# Reshaping a minibinder against an Opitutaceae PBP domain-containing protein

The target was a PBP domain-containing protein from Opitutaceae.

Target sequence: MKTLLLMLALAASLGIARGQEVAFVVHPAVAESAVSAADIKNILLGTKTKWSSGPLRLVVQTDGAVHAKVIQQYAQRSPDQFDKYWKKQVFTGKGTMPAAAKNDAEVIAFVASTPGAFGYLAAASVTDKVKLLEVK

Starting binder sequence: SEEFEGVSAREIVRVWERAERKGLGPKDPRSRRFYRLLKLAAEGRLSERERRELGELIEELRAAFEFLVEEVKEERRRR

Structure prediction before any mutation:
């Protein structure tokens, strides 16, 4: 009994410390149900700006572990490099600064209320107010 | 010259003009006004009214302004 409880406590601690599984969500009216890693990169860098049904509206997080993980994994950039990338795109007229969210709740609020919105958050934060995308 | 968030107006104008020589400057009227006011600040010729307007444009064009500031800081590090 003690050995099993100790192993479960250790596993739970390691699971908590391993970081967060991330999810990608869109407004429910977005027809697409899946995106590739390449699609996610293009969305994050502003080279993909449309769904089949209309404009894509990116929301990004301002900081945090979820933000850092998504940007490093899909855009191959540090959070600081990503911030600089977008400021350059705005200065040069090649894009519009994405909307910003301070946390997962703000991502949900923006995505649920904005047709064509795309965002990312902790997988545990997904609600039925938004449509979960599969990463293919 | 006048300083903005740790960099001088002269440095900002230099970075802006370098970007324009590469074909990378914004062309809309608000950005052209912003450039003009930054240039006046660099020359020490900014009036009180123009100073207030420049402050408003810095906030309106925050992302573009921050790009310029970061480029100046990066330039300083390249020695």
């Amino acid at each position: 009994m003690k050995t099993l409880l100790l192993m479960l406590a250790l596993a739970a601690s390691l699971g908590i410390a391993r970081g967060q599984e991330v999810a990608f969500v869109v407004h429910p009216a977005v027809a697409e149900s899946a995106v590739s890693a390449a699609d996610i990169k293009n969305i994050l860098l502003g080279t993909k700006t449309k769904w089949s049904s209309g404009p894509l509206r990116l929301v990004v997080q301002t900081d945090g572990a979820v933000h850092a993980k998504v940007i490093q994994q899909y855009a191959q950039r540090s959070p600081d490099q990503f911030d600089k990338y977008w400021k350059k795109q705005v200065f040069t007229g090649k894009g519009t600064m994405p909307a910003a969210a301070k946390n997962d709740a703000e991502v949900i609020a923006f995505v649920a209320s904005t047709p064509g919105a795309f965002g990312y958050l902790a997988a545990a934060s997904v609600t039925d107010k938004v449509k979960l995308l599969e990463v293919k | 010259s006048e300083e903005f968030e740790g960099v001088s107006a002269r440095e900002i104008v230099r970075v802006w003009e370098r970007a324009e020589r590469k074909g990378l400057g914004p062309k809309d009227p608000r950005s052209r006004r912003f450039y003009r006011l930054l240039k006046l600040a660099a020359e020490g010729r900014l009036s009180e009214r123009e100073r207030r307007e420049l402050g408003e444009l810095i906030e309106e064009l925050r992302a573009a302004f921050e790009f310029l500031v970061e480029e100046v800081k990066e330039e300083r590090r390249r020695r």

All structures and binding effects described here were computed, and would need experiments to confirm them.

## The binder residues around target Phe91

The first candidate carried Leu24Trp + Ala63Tyr. In the starting binder, loop residue Leu24 rested on target Thr92, and Ala63 in helix 3 met target Val90. Predicted binding was weaker, so the starting design remained the parent sequence. Trp24 added target Lys88 to its contacts, while Tyr63 traded target Val90 for Lys87 and Met97. The larger rings may have reached farther at the expense of fit.

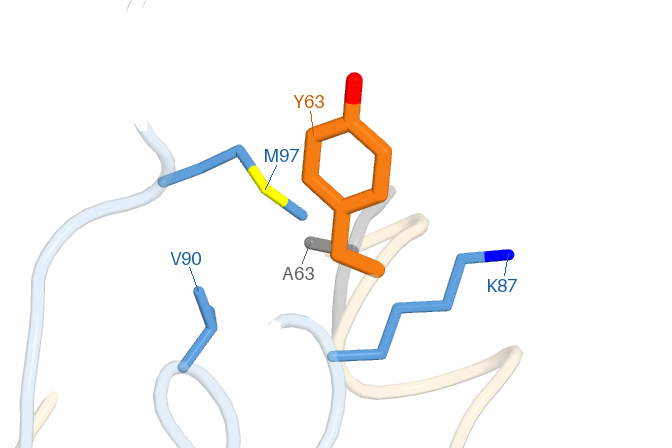
Ala63Tyr beside target Lys87, Val90 and Met97, with the old side chain gray, the new one orange and target residues blue. These views use one predicted model apiece and draw its polar contacts as dashes; the text follows the consensus of the predictions, so the two can differ.

Trp16Arg + Phe67Trp changed two aromatic binder residues that lay against target Phe91, with Phe67 also touching target Lys87 and Lys88. The candidate came out far behind in the prediction. No reliable bound arrangement emerged, perhaps because a charged arginine and a bulkier ring together disrupted the nonpolar surface that received Phe91.

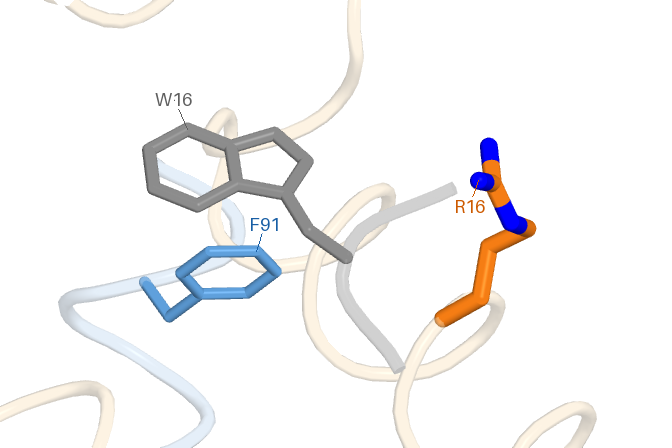
Trp16Arg near target Phe91, with the variant laid onto the parent's pose.

Ala19Gly + Leu24Ile altered the binder's contacts with target Phe91 and Thr92, respectively. The pair was expected to hurt badly, and the binder could not be placed with confidence. Glycine may have loosened helix 1, or isoleucine's branching may have strained the loop.

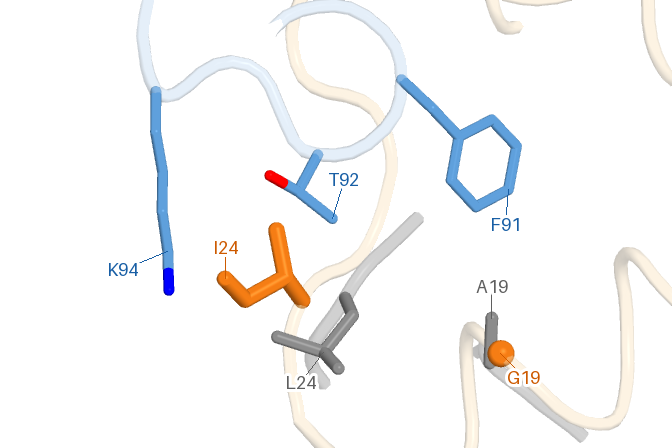
Ala19Gly + Leu24Ile with target Phe91, Thr92 and Lys94.

Ala19Met + Phe67His again replaced two binder side chains touching target Phe91. Predicted binding was much weaker, and the binding geometry was uncertain. Histidine, being smaller and more polar, was plausibly a poor stand-in for phenylalanine, although methionine could have contributed too.

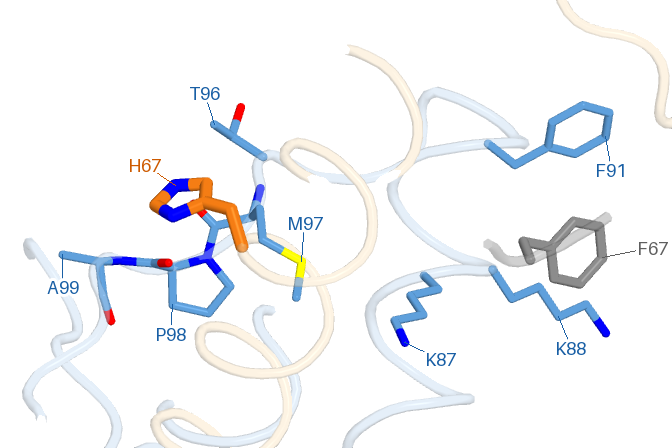
Phe67His laid onto the parent's pose, near target residues including Lys87, Lys88, Phe91 and Met97.

## The periphery and the two helices facing target Phe91

Phe4Tyr + Val72Ala involved binder residues with no lasting contact with the target. This candidate came out ahead in the prediction and became the parent sequence. Neither new side chain engaged the target, but a salt bridge appeared between binder Glu71 and target Lys84. A subtle shift of helix 3 was one possible cause.

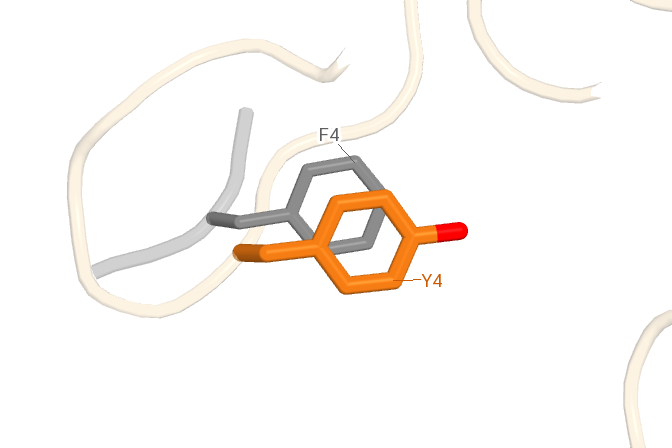
Phe4Tyr, with no target residue close enough to draw.

Next came Ala19Tyr + Ala64Gly, in binder helices 1 and 3, where both alanines had touched target Phe91. The substitutions were expected to help, and both were carried forward. Tyr19 kept the Phe91 contact, Gly64 only grazed target Lys87, Val90 and Phe91, and binder Phe67 now reached target Lys84. A broad ring on one side and extra room on the other may have seated Phe91 better, though neither substitution was tested alone.

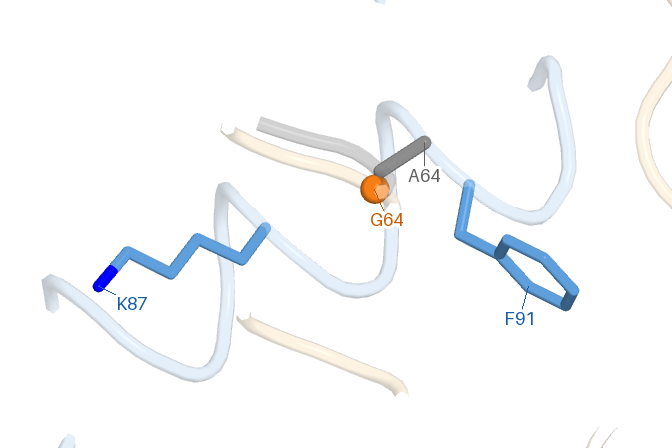
Ala64Gly beside target Lys87 and Phe91.

Pro26Val + Gly64Ile replaced the binder's loop proline, which leaned on target Phe91, and the lightly touching glycine. Predicted binding fell sharply. Both new residues met Phe91, and Ile64 also met target Val90, but binder Trp16 lost Phe91 and binder Phe67 lost target Lys84. Isoleucine probably filled space that the target needed.

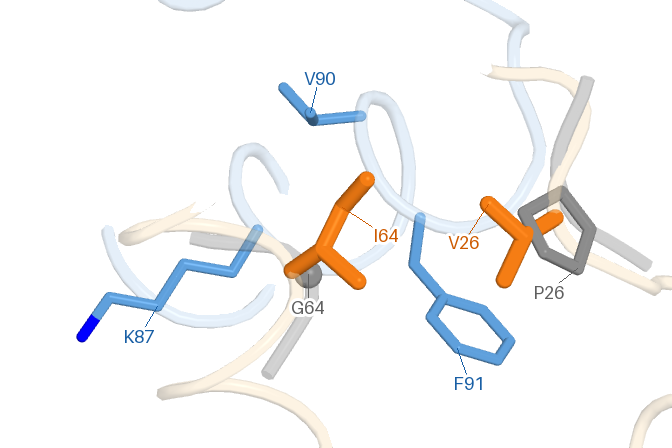
Pro26Val + Gly64Ile with target Lys87, Val90 and Phe91.

Trp16Val + Gly64Ile paired the same isoleucine with removal of the binder's indole ring from target Phe91. This also finished far behind in the prediction. Ile64 touched Phe91, but Val16 made no stable contact, and binder Phe67 and Glu71 both let go of target Lys84. Valine was likely too short, while bulk at position 64 again seemed to displace neighboring contacts.

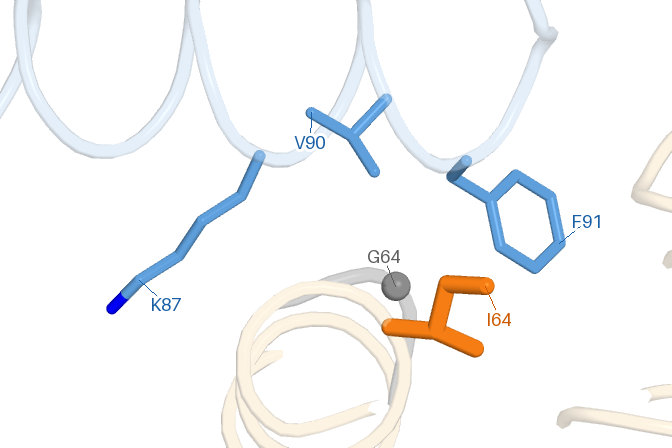
Gly64Ile beside target Lys87, Val90 and Phe91.

## The binder loop and the target's lysines

In Leu24Asn + Phe67Met, the binder's leucine had been brushing target Phe91, Thr92 and Lys94, while its phenylalanine lay against target Lys84, Lys87, Lys88 and Phe91. The pair was expected to hurt considerably. Asn24 stayed at the margin and binder Tyr19 gained target Thr92, but Met67 missed Lys84 and binder Glu71 lost its salt bridge. A flexible chain may have supported the lysines' nonpolar stems less well than a flat ring.

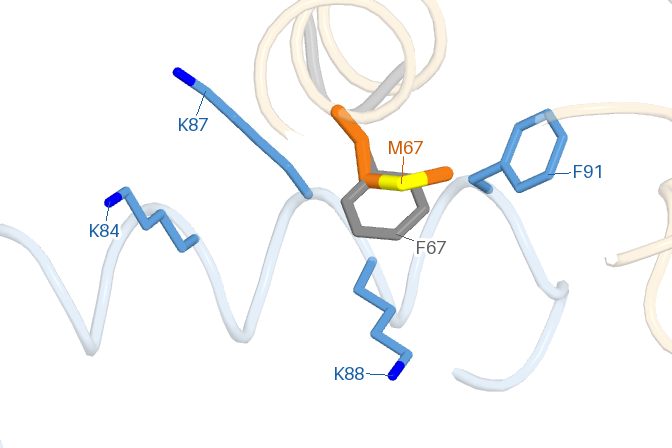
Phe67Met among target Lys84, Lys87, Lys88 and Phe91.

Phe67Trp + Glu70Lys enlarged that same ring and reversed the charge of a binder glutamate that paired with target Lys87 while sitting near target Asp83. Predicted binding was far weaker. Trp67 kept the old ring's partners, and Lys70 formed salt bridges with target Asp80 and Asp83 but approached the positive Lys87. Binder Tyr19 also lost target Phe91, suggesting that new charge pairs could not offset a disturbed aromatic core.

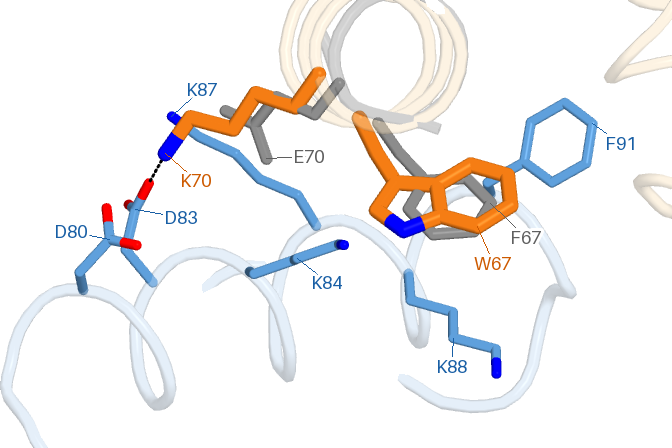
Phe67Trp + Glu70Lys with target Asp80, Asp83, Lys84, Lys87, Lys88 and Phe91.

Lys27Leu + Leu68Thr changed binder residues touching target Gly93 and Phe91, respectively. The prediction was essentially level, and the parent sequence was retained. Leu27 had no consistent partner, Thr68 still met Phe91, and binder Ala63 gained target Met97. These positions seemed fairly tolerant, unless opposing effects cancelled.

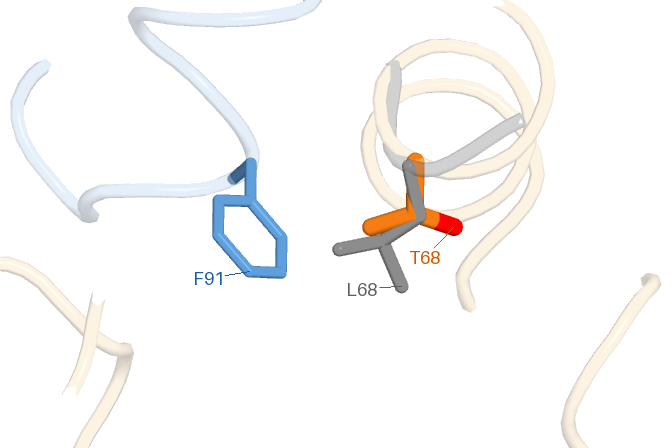
Leu68Thr next to target Phe91.

With Pro26Ile + Phe67Tyr, two more binder contacts to target Phe91 were altered. The candidate came out far behind in the prediction. Ile26 touched target Phe91 and Thr92, and Tyr67 kept all of phenylalanine's partners, so the contacts did not explain the drop. Losing proline's rigidity or burying a hydroxyl group might have been costly.

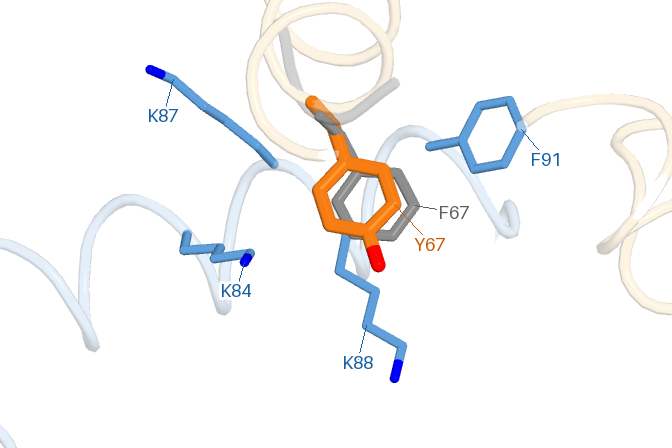
Phe67Tyr among target Lys84, Lys87, Lys88 and Phe91.

Leu24Gln + Pro26Leu stayed within the binder loop, where Leu24 skimmed the target and Pro26 rested on its Phe91. Predicted binding was much weaker. The new residues made similar contacts, and binder Lys27 gained a backbone hydrogen bond to Phe91 and a contact with target Thr92. However, binder Trp16 lost Phe91 and binder Phe67 lost target Lys84, as if a rearranged loop had drawn the target out of position.

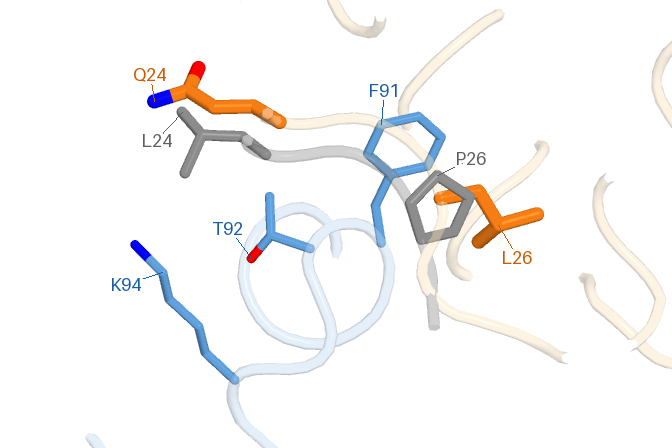
Leu24Gln + Pro26Leu with target Phe91, Thr92 and Lys94.

## Beyond the contact surface

Phe34Met + Glu59Arg changed residues in binder helices 2 and 3, neither in regular contact with the target. Predicted binding was stronger, and this became the parent sequence. The replacements also stayed clear of the target, leaving no direct explanation. Internal packing or overall charge may have mattered.

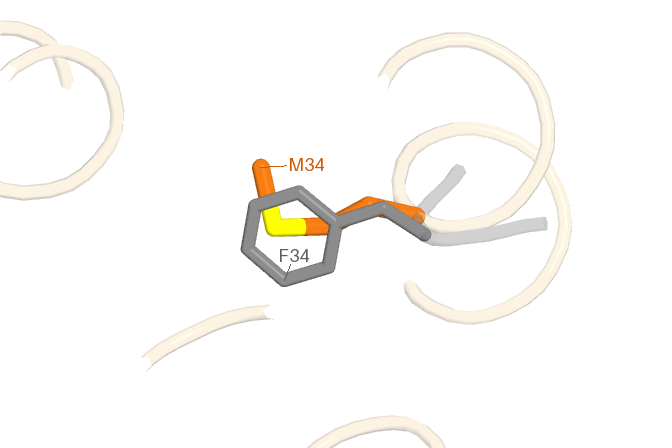
Phe34Met, with no target residue near enough to show.

Glu5Gln + Arg36Glu likewise involved binder residues off the interface. The candidate roughly tied with the parent sequence in the prediction and was not kept. Neither new residue found a target partner, which probably accounted for the small effect.

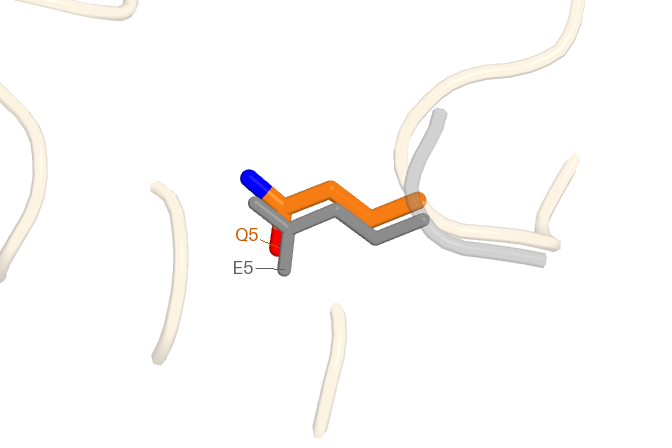
Glu5Gln, with no target residue within drawing range.

## The charged edge and the rim around target Phe91

Trp16Phe + Glu74Lys shrank a binder ring touching target Phe91 and replaced a glutamate that formed a salt bridge with target Lys84. The combination was expected to hurt. Phe16 still reached Phe91, but Lys74 now put a positive charge beside Lys84. Repulsion was a likely cause, possibly compounded by the smaller ring.

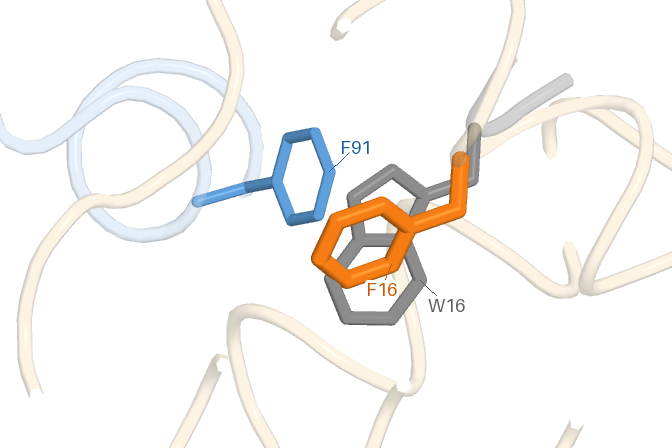
Trp16Phe against target Phe91.

Glu70Tyr + Glu74Asp changed the binder's salt-bridge partners for target Lys87 and Lys84, respectively. Predicted binding was about the same, so the parent sequence stood. Asp74 preserved its bridge, and Tyr70 hydrogen-bonded to target Asp83 while lying along both lysines. Binder Tyr19 lost target Lys88. The new tyrosine's contacts may have roughly repaid what was given up.

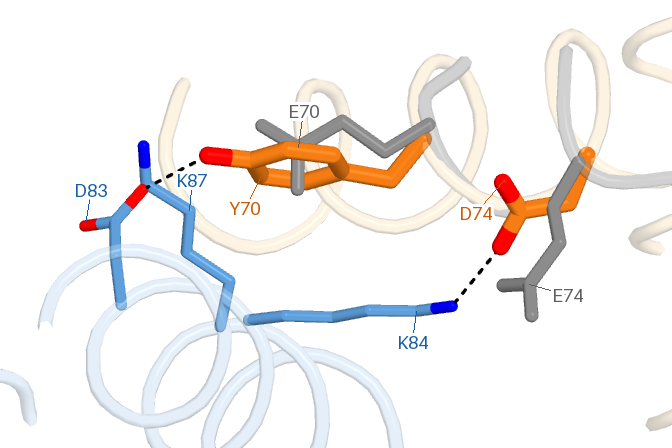
Glu70Tyr + Glu74Asp with target Asp83, Lys84 and Lys87.

Before Tyr19Trp + Leu24Gly, the binder's tyrosine contacted target Lys88, Phe91 and Thr92, and its leucine grazed Thr92 and Lys94. The candidate landed far behind in the prediction. Trp19 kept Lys88 and Phe91 but lost Thr92, and Gly24 made only glancing contacts. The larger ring may have fitted poorly, or glycine may have left the loop too mobile.

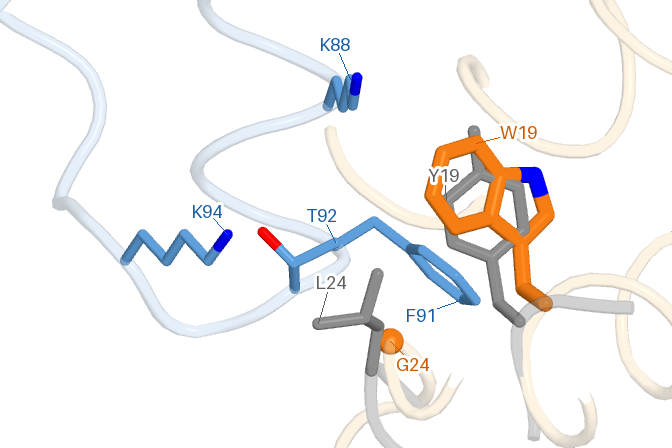
Tyr19Trp + Leu24Gly with target Lys88, Phe91, Thr92 and Lys94.

Leu24Ala + Ala63Gly trimmed that same leucine and a binder alanine nestled against target Val90 and Met97. Predicted binding was weaker. Ala24 only brushed target Thr92, and Gly63 made faint contacts with target Lys87, Val90 and Met97. The binder probably lost useful nonpolar surface, and perhaps some helix stability.

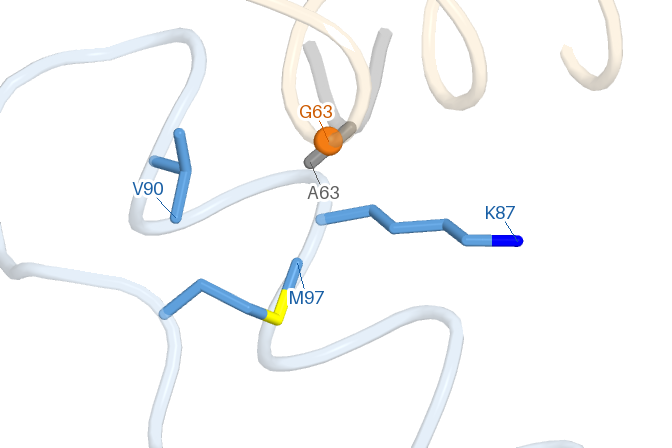
Ala63Gly beside target Lys87, Val90 and Met97.

## The interface as a whole

The best design combined Phe4Tyr + Val72Ala, Ala19Tyr + Ala64Gly and Phe34Met + Glu59Arg. It came out far ahead of the starting binder in the prediction, with a confidently modelled interface.

Final binder sequence: SEEYEGVSAREIVRVWERYERKGLGPKDPRSRRMYRLLKLAAEGRLSERERRELGELIRELRAGFEFLVEEAKEERRRR

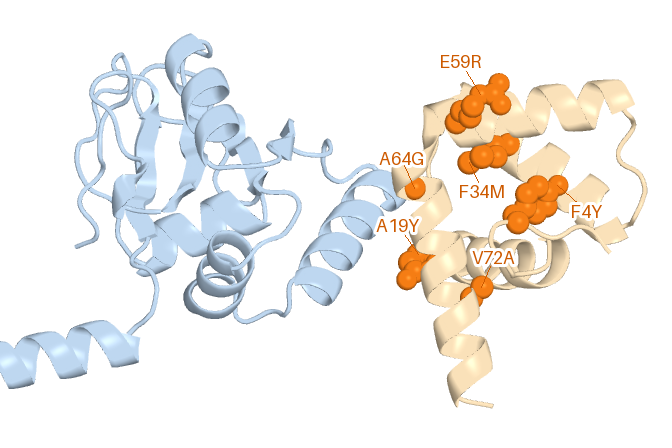
The final complex, with the target pale blue, the binder pale orange and side chains that differ from the start as orange spheres.

The predictions favored a binder that surrounded target Phe91 with Trp16, Tyr19, Pro26, Phe67 and Leu68, left room at Gly64, and set a small Ala63 against target Val90 and Met97. Beside that largely nonpolar core, they favored acidic partners for the target's lysines: binder Glu66 and Glu70 for Lys87, and binder Glu71 and Glu74 for Lys84. Threonine at binder position 68, tyrosine at 70 and aspartate at 74 were tolerated in the pairs tried.

The predictions argued against a bulky residue at binder position 64 and against lysine at 70 or 74, next to the target's own positive charges. Every candidate that replaced binder Trp16, Leu24, Pro26 or Phe67 also fell behind, even with a chemically similar side chain. Because substitutions always came in pairs, these were patterns and could not establish any single residue's effect. Overall, the predictions favored preserving the fit around target Phe91 over adding contacts that disturbed it.